# Fitting an antibody Fv to a Hymenobacter KTSC domain

The surface covered by this antibody Fv consists of a helical region near the target's C-terminus, a turn within that region, and a polar loop from earlier in the chain. The target is a KTSC domain-containing protein from Hymenobacter, and the sequence used may represent only one domain of it. Every structure and outcome described here is computed, not measured.

Target sequence: MIGLRVAQQPRSPREPRLSRQVVDSQLVIKKVKRRPIRSTSLKAVGYEADTLALEIEYRNGRVVRYTGVSEAVYQALLTVPGKALFVEQVLEGSGYEREQVR

Starting Fv: VH: EVQLVESGPALVKPTQTLTLTCSFSGFSPIPFMTMDSWIRQPPGKALEWLALIADIDGRDYITYSSSLKTRLTISKDTSKSQVVLTMTNMDPVDTATYYCAREVYYRGSSGGAFDLWGRGTLVTVSS VL: QPVLTQPPSASGTPGQRVTISCSGSSSNFGDTDVSWYQQVPGTAPKLLIYGNNKRPSGVPDRFSGSKSATSASLAISGLQSEDEADYYCAALEDLETYKLVFGGGTKLTVL

Predicted structure:
Amino acid sequence: MIGLRVAQQPRSPREPRLSRQVVDSQLVIKKVKRRPIRSTSLKAVGYEADTLALEIEYRNGRVVRYTGVSEAVYQALLTVPGKALFVEQVLEGSGYEREQVR
Amino acid sequence: EVQLVESGPALVKPTQTLTLTCSFSGFSPIPFMTMDSWIRQPPGKALEWLALIADIDGRDYITYSSSLKTRLTISKDTSKSQVVLTMTNMDPVDTATYYCAREVYYRGSSGGAFDLWGRGTLVTVSS
Amino acid sequence: QPVLTQPPSASGTPGQRVTISCSGSSSNFGDTDVSWYQQVPGTAPKLLIYGNNKRPSGVPDRFSGSKSATSASLAISGLQSEDEADYYCAALEDLETYKLVFGGGTKLTVL
Repeated sequence: MIGLRVAQQPRSPREPRLSRQVVDSQLVIKKVKRRPIRSTSLKAVGYEADTLALEIEYRNGRVVRYTGVSEAVYQALLTVPGKALFVEQVLEGSGYEREQVR
Repeated sequence: EVQLVESGPALVKPTQTLTLTCSFSGFSPIPFMTMDSWIRQPPGKALEWLALIADIDGRDYITYSSSLKTRLTISKDTSKSQVVLTMTNMDPVDTATYYCAREVYYRGSSGGAFDLWGRGTLVTVSS
Repeated sequence: QPVLTQPPSASGTPGQRVTISCSGSSSNFGDTDVSWYQQVPGTAPKLLIYGNNKRPSGVPDRFSGSKSATSASLAISGLQSEDEADYYCAALEDLETYKLVFGGGTKLTVL
């Protein structure tokens, strides 16, 4: 068998889960932890499965959050070459809720 | 057993548009992520990558060779298990064997590999 | 200047070890993985090495690969007559906009 036996298909899109952690009488928004990524224009990416939130940190300091992103799309982003092209074609092209958060 | 089969014209006149179809048949375990690519090889010369396409959550992810970008269009019809490449304004220098190939990526890798190739189809561009 | 440079030819006698180099000119070469392909004349290429040094199932362990920041190498030990073929390296040229390139190929002759 050619290739790696560990390989799995990207998971099917899940229905968005809107979850918020409430502490006492105040709403606490769960932070998305980001990790470094190899790219000339992207610095880091992060994903929070409970909120289906994906954050892209650019090397210029901008941070953009997409909501409703499936884990399969996140794993594809981690895997493909051309991360900035992926953001343009897949994330920007799919109509996700989008917010510049920095 | 998975097979890739290229189909299209064996002879094309200069300026015409080439349309090639890659048909997938059979079944095999899918690696972590796959993309479908076209690669060509002029007689006696090196391999040249042309384009790729993948389906990501219902979205096409597409990229092209930068030198040929304006002449190429790639599309995928999953209902027919086919990938189609269109190349405009053919010229005798485009004479080559055209391959479709499956490109697989492994988790944590910084590049893919073509683990499955079609047999290739020779396209001659001549008056 | 080609992105991936291979010697146009190489040769050896049965039983010898032969290496084929693949020099990367891109500043990103050290960050990318290299794959290697064998092409017997008249046939489609076949994957020999992926991820710089990994063999797919069915490829003999006498084929091995290595990679540095500026170069990759395919080694064939215990050379056999059926190893006579063209060999290609491949890697990404540009990490920002997917650009896959092949080396120019090396024709291996078994003497």

Binder residues are marked HC (heavy chain) or LC (light chain) and numbered sequentially along each chain. Unmarked residues belong to the target. At the start, HC CDR-H1 and CDR-H2 cover the helical face around A76, V80 and F86, while LC CDR-L3 reaches the S39–S41 loop and the turn at P81. Each round is compared with the working design, the best one so far.

## The CDR-H1 edge and the S39–S41 loop

In round 1, HC F32H is predicted to be tolerated, without benefit. The phenylalanine only grazes Q75 and T79, and the histidine rests against V6 instead. This edge position seems to contribute little with either ring, and the phenylalanine stays.

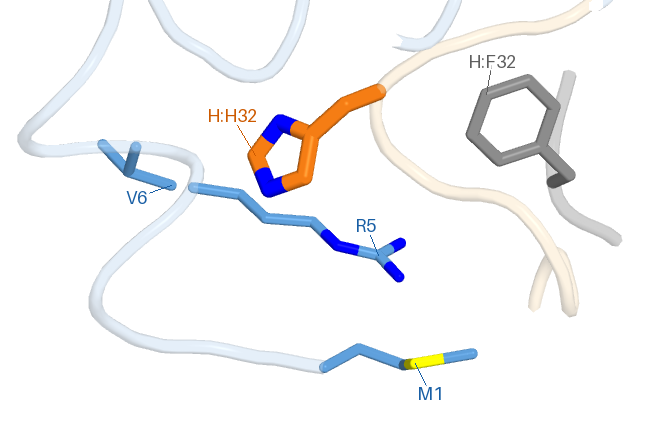
HC F32H near target M1, R5 and V6, with the old side chain in gray (overlaid on the new pose), the new one in orange and target residues in blue. Throughout, dashed lines are the polar contacts of just the one model drawn; the text counts only contacts that most of the models share.

Round 2, LC E96D, is predicted to improve binding and enters the working design. The glutamate already hydrogen-bonds to S39, T40 and S41, whose hydroxyls and backbone amides suit a carboxylate. Aspartate keeps these bonds and adds packing on S41 and main-chain hydrogen bonds with A84 and L85. The shorter side chain probably draws CDR-L3 closer, as LC L95 also gains contact with T40.

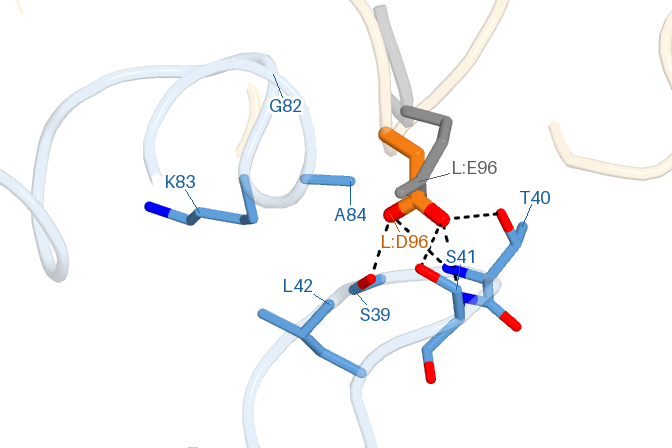
LC E96D beside target S39, T40, S41 and A84.

HC Y106L/LC D96W, in round 3, is computed to be strongly unfavorable and is discarded. No reliable pose emerges, so new contacts cannot be read. HC Y106 only brushes T79, which makes the replacement of the well-bonded aspartate by a bulky indole the likelier cause.

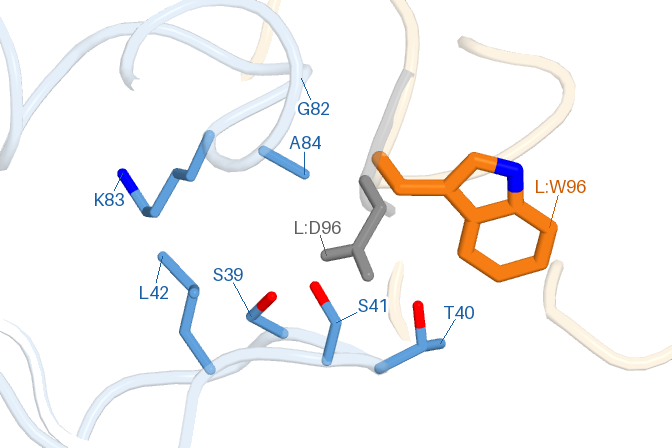
LC D96W with target S39–L42 and G82–A84.

Round 4 introduces HC R107E/LC L95P, which is expected to enhance affinity, and both mutations are carried forward. HC position 107 exchanges a hydrogen bond to Q75 for a salt bridge with R35, and the neighboring HC G108 backbone now bonds to R38. The proline keeps the leucine's packing on S39 and T40 and adds a main-chain bond with G82. Charge complementarity and a stiffer CDR-L3 are both plausible reasons, and the round cannot separate them.

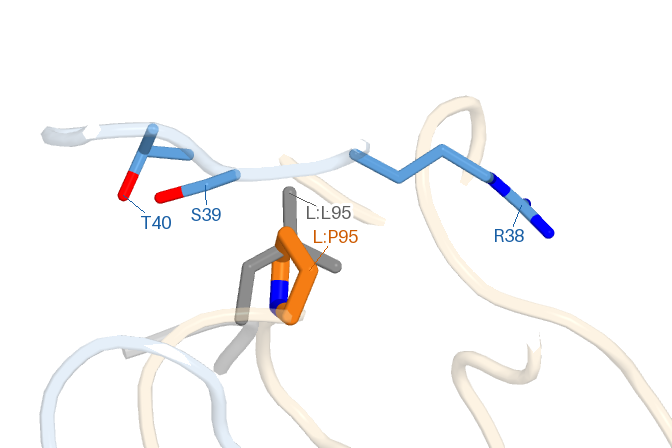
LC L95P near target R38, S39 and T40, with the old binder overlaid on the new pose.

## CDR-H2 and the helical face

In round 5, HC Y61N/S110L is predicted to impair binding severely and is rejected. The complex can no longer be modelled with confidence. HC Y61 lies against V80, L85, F86, Q89 and V90 while hydrogen-bonding to the backbone of P81 and G82, a double role that a small amide is unlikely to fill. The leucine, replacing a serine at the fringe of R38 and P81, may share the blame.

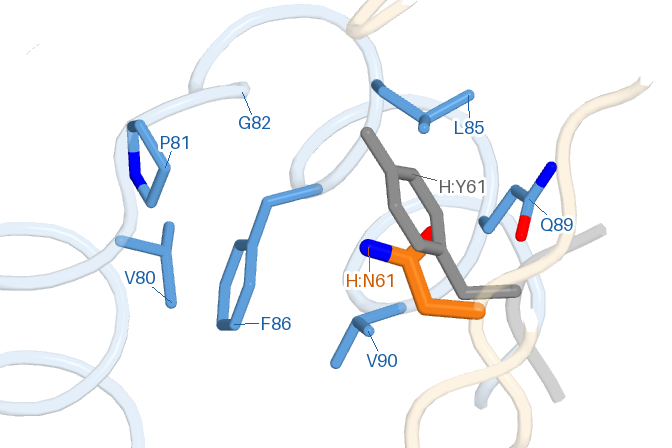
HC Y61N among target V80, P81, G82, L85, F86, Q89 and V90.

HC R59F/D115E is predicted to diminish binding in round 6 and is also set aside. Phenylalanine gives up the arginine's hydrogen bonds to S94 and Y96, packing instead on Q9–R11, V90 and S94. HC position 115 makes no steady target contact with either acid, so its part is unclear.

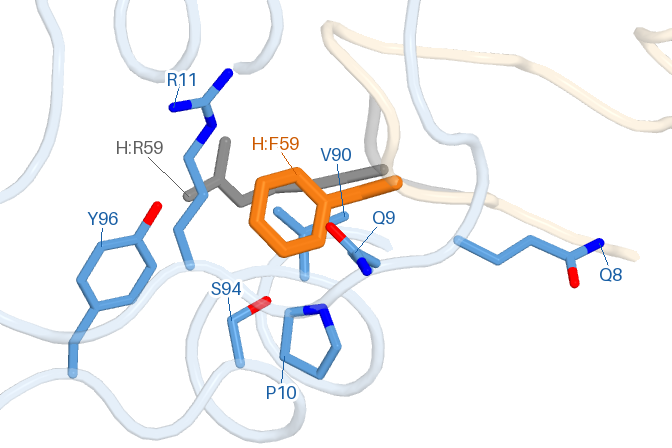
HC R59F with target Q9–R11, V90, S94 and Y96, the old binder overlaid on the new pose.

Round 7, HC M33A/I56M, is predicted to be highly damaging and is not kept. The alanine loses the packing of HC M33 on A76 and V80, whereas the new methionine touches V80, F86 and V90 just as the isoleucine does. Lost hydrophobic cover is a reasonable inference, although a flexible methionine may also fit less well than a branched isoleucine.

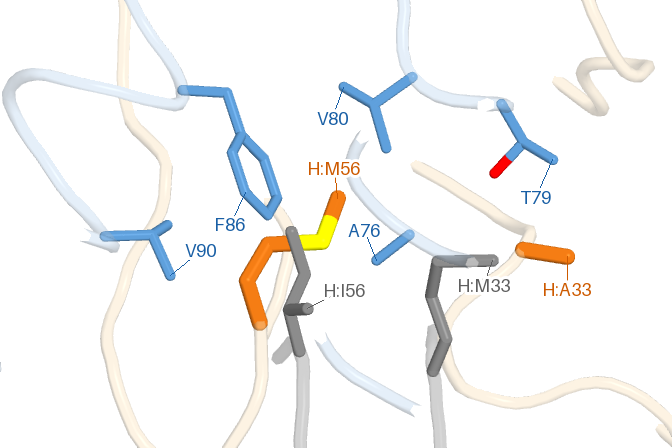
HC M33A/I56M against target A76, T79, V80, F86 and V90.

Round 8 applies HC R59F alone, and the change is predicted to be tolerated. The ring packs on S94 and Y96, apparently compensating for the lost hydrogen bonds. The arginine is retained. The decline in round 6 therefore seems to come from HC D115E or from the combination, for reasons the contacts do not reveal.

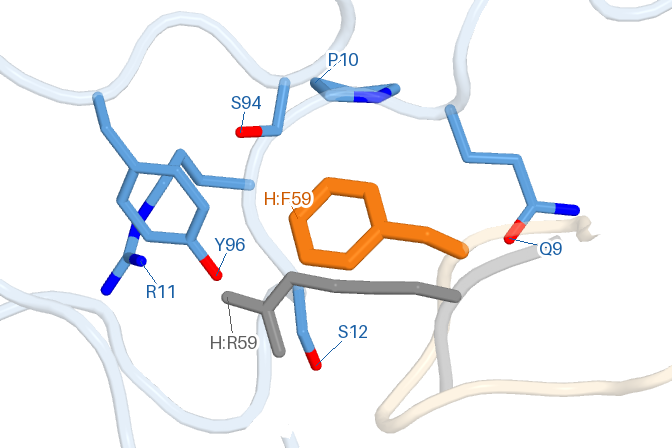
HC R59F near target Q9–S12, S94 and Y96, with the old binder overlaid on the new pose.

## The CDR3 loops around R38, T40 and P81

LC D96K, in round 9, is expected to reduce affinity sharply and is rejected. The model finds no trustworthy pose. Lysine is long and positive and cannot accept hydrogen bonds from S39–S41 as a carboxylate does. Made alone, this mutation shows how heavily the predicted interface depends on the residue at this position.

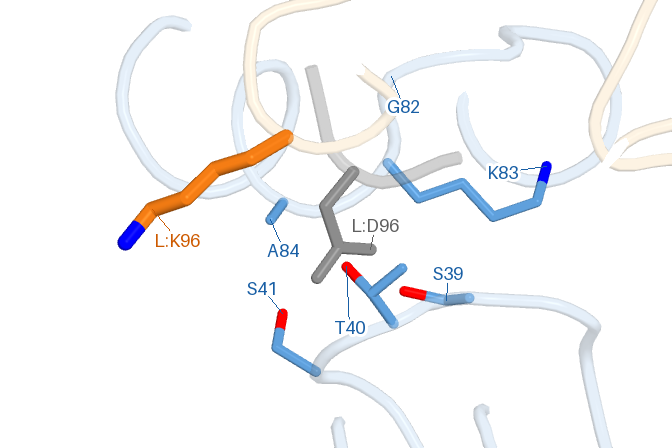
LC D96K with target S39–S41 and G82–A84.

In round 10, HC P29L/S109L is predicted to leave binding about the same and is not adopted. HC position 29 has no steady contact before or after, and HC position 109 trades faint contacts around T79 and P81 for a faint one with R38. The pose shifts, but neither leucine finds a surface to pack firmly against.

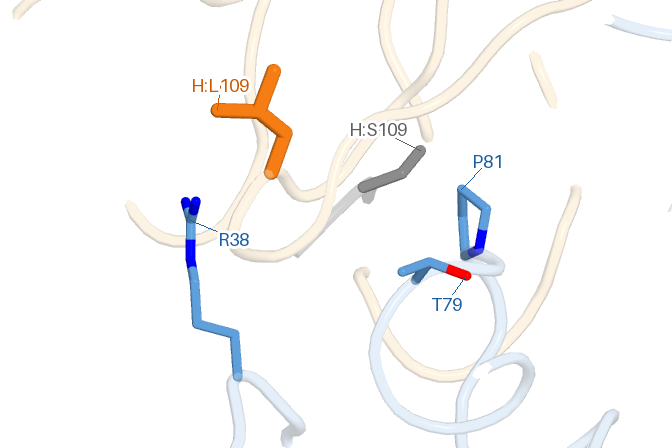
HC S109L near target R38, T79 and P81.

Round 11, LC Y50R/D96S, is computed to be very unfavorable and is dropped. LC position 50 stays clear of the target. The serine keeps only the main-chain bond with L85, losing the whole network with S39–S41, and the pose shifts. Although LC Y50R may contribute, a small polar residue appears insufficient to replace the carboxylate.

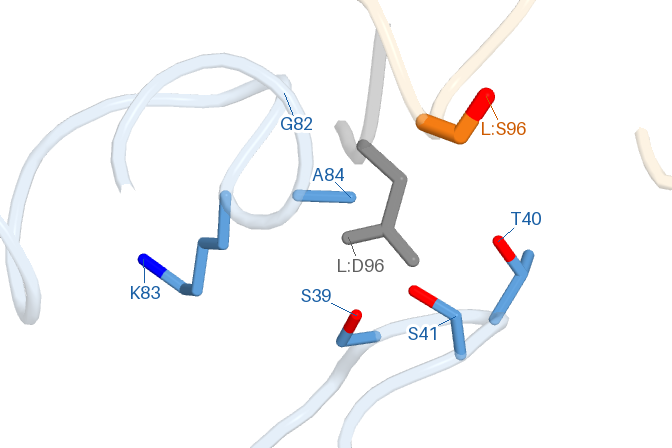
LC D96S beside target S39–S41 and G82–A84.

HC S110A/LC Y98A is predicted to boost binding in round 12, and both alanines join the working design. HC A110 packs on R38, which the serine barely reaches, and LC A98 still touches P81 without the tyrosine ring. HC M33, HC Y105 and HC E107 gain packing on T79, P81 and L78, respectively. Smaller side chains may let the loops settle closer, though neither mutation can be credited separately.

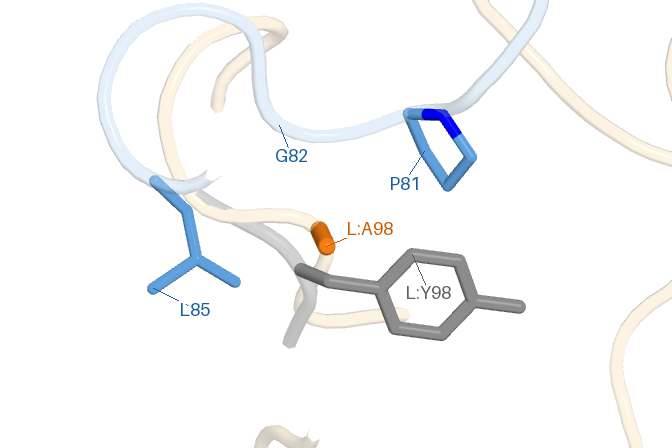
LC Y98A with target P81, G82 and L85.

In round 13, HC D57S is predicted to be tolerated but brings no gain, so the aspartate remains. The serine loses a hydrogen bond to Y96 and most of the contact with V73. These interactions, on the CDR-H2 rim, seem to matter little.

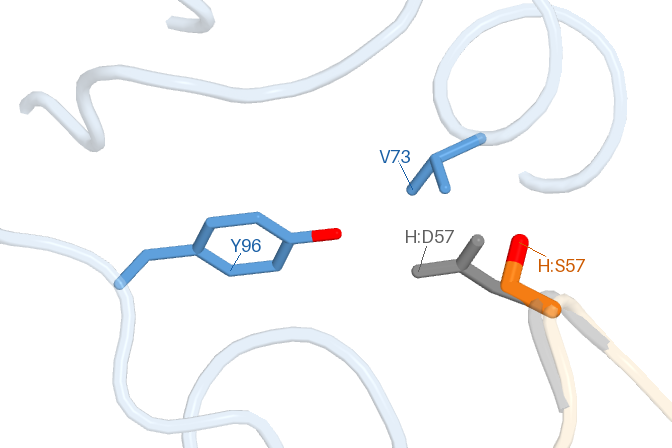
HC D57S near target V73 and Y96.

Round 14, LC D94E, is predicted to impair binding and is not retained. The aspartate hydrogen-bonds to and packs on T40, whereas the glutamate makes no steady contact, and some HC packing on T79, V80 and V90 disappears. With the charge unchanged, the extra methylene probably misplaces the carboxylate, echoing round 2.

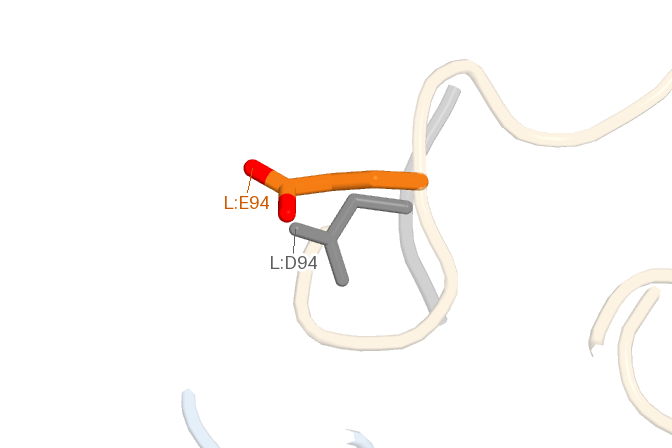
LC D94E, with the old binder overlaid on the new pose and no target residue close enough to be drawn.

## CDR-H3 along L78–P81

HC Y105W/S109L, in round 15, is computed to be neutral and is not carried forward. Tryptophan adds V80 to the tyrosine's contacts with T79 and P81, but HC M35, HC I56 and HC Y61 all lose their packing on V80. The larger ring appears merely to redistribute contact, while the leucine again only skims R38.

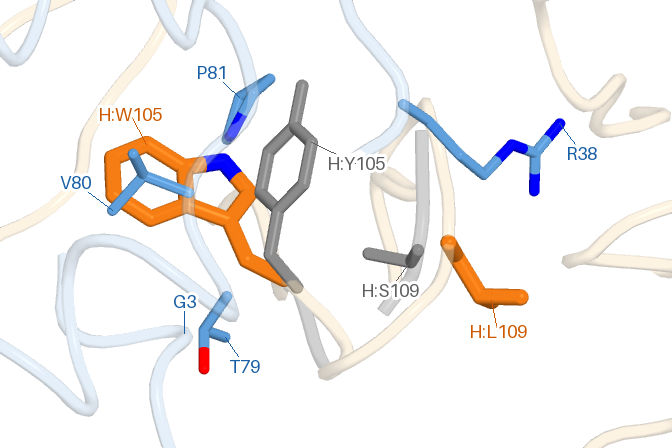
HC Y105W/S109L with target R38, T79, V80 and P81, the old binder overlaid on the new pose.

Round 16 combines HC Y105W/A113I, which is expected to leave affinity essentially unchanged, and the working design stands. The indole packs on V80 and P81, while HC M33, HC M35 and HC Y61 each lose some packing. HC position 113 has no steady target contact in either form. Added bulk again seems to displace existing contacts.

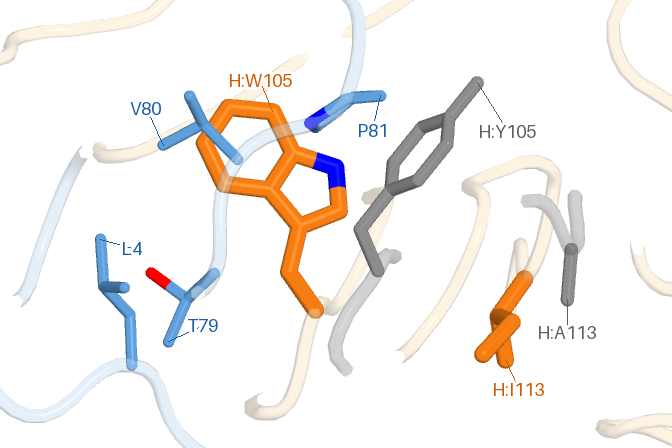
HC Y105W/A113I near target T79, V80 and P81.

In round 17, HC Y106L is predicted to be tolerated, with no advantage, and the tyrosine is kept. Both side chains only graze T79, and the loss of the HC G108 backbone bond to R38 has little apparent cost. This supports LC D96W as the main cause of the decline in round 3.

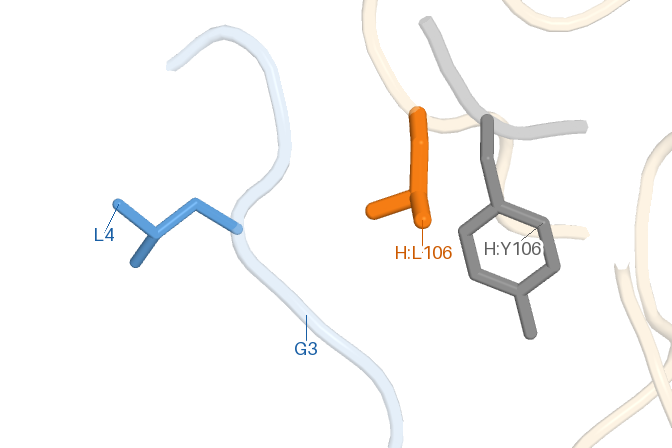
HC Y106L near target G3 and L4.

## The interface as a whole

The best design is the one reached in round 12, carrying HC R107E/S110A and LC L95P/E96D/Y98A. Its interface is modelled with confidence, and it is predicted to bind far better than the starting Fv.

Final Fv: VH: EVQLVESGPALVKPTQTLTLTCSFSGFSPIPFMTMDSWIRQPPGKALEWLALIADIDGRDYITYSSSLKTRLTISKDTSKSQVVLTMTNMDPVDTATYYCAREVYYEGSAGGAFDLWGRGTLVTVSS VL: QPVLTQPPSASGTPGQRVTISCSGSSSNFGDTDVSWYQQVPGTAPKLLIYGNNKRPSGVPDRFSGSKSATSASLAISGLQSEDEADYYCAALEDPDTAKLVFGGGTKLTVL

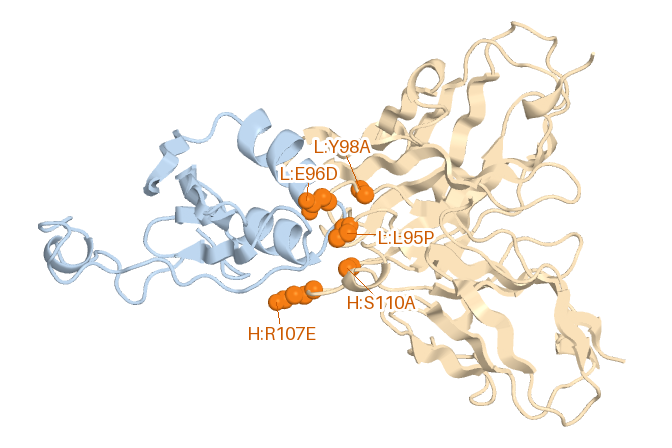
The final complex, with the target in pale blue, the binder in pale orange and the side chains that differ from the start as orange spheres.

At the S39–S41 loop, the predictions favor short carboxylates, with aspartate preferred to glutamate at both LC 94 and LC 96. Every design with a bulky, basic or small neutral residue at LC 96 fares far worse. On the helical face, they favor keeping the hydrophobic cover of HC M33 and HC I56 and the ring and hydroxyl of HC Y61, although these residues are only ever changed in paired mutations.

Pairs also supply the evidence for an acid at HC 107 facing R35 together with proline at LC 95, and for alanines at HC 110 and LC 98 beside R38 and P81. HC positions 32, 57, 59, 105, 106 and 109 accept the substitutions tried without predicted gain. Overall, the predictions favor well-placed acids and a close fit around an intact hydrophobic center, and argue against lengthening the CDR-L3 acids or thinning the cover over V80.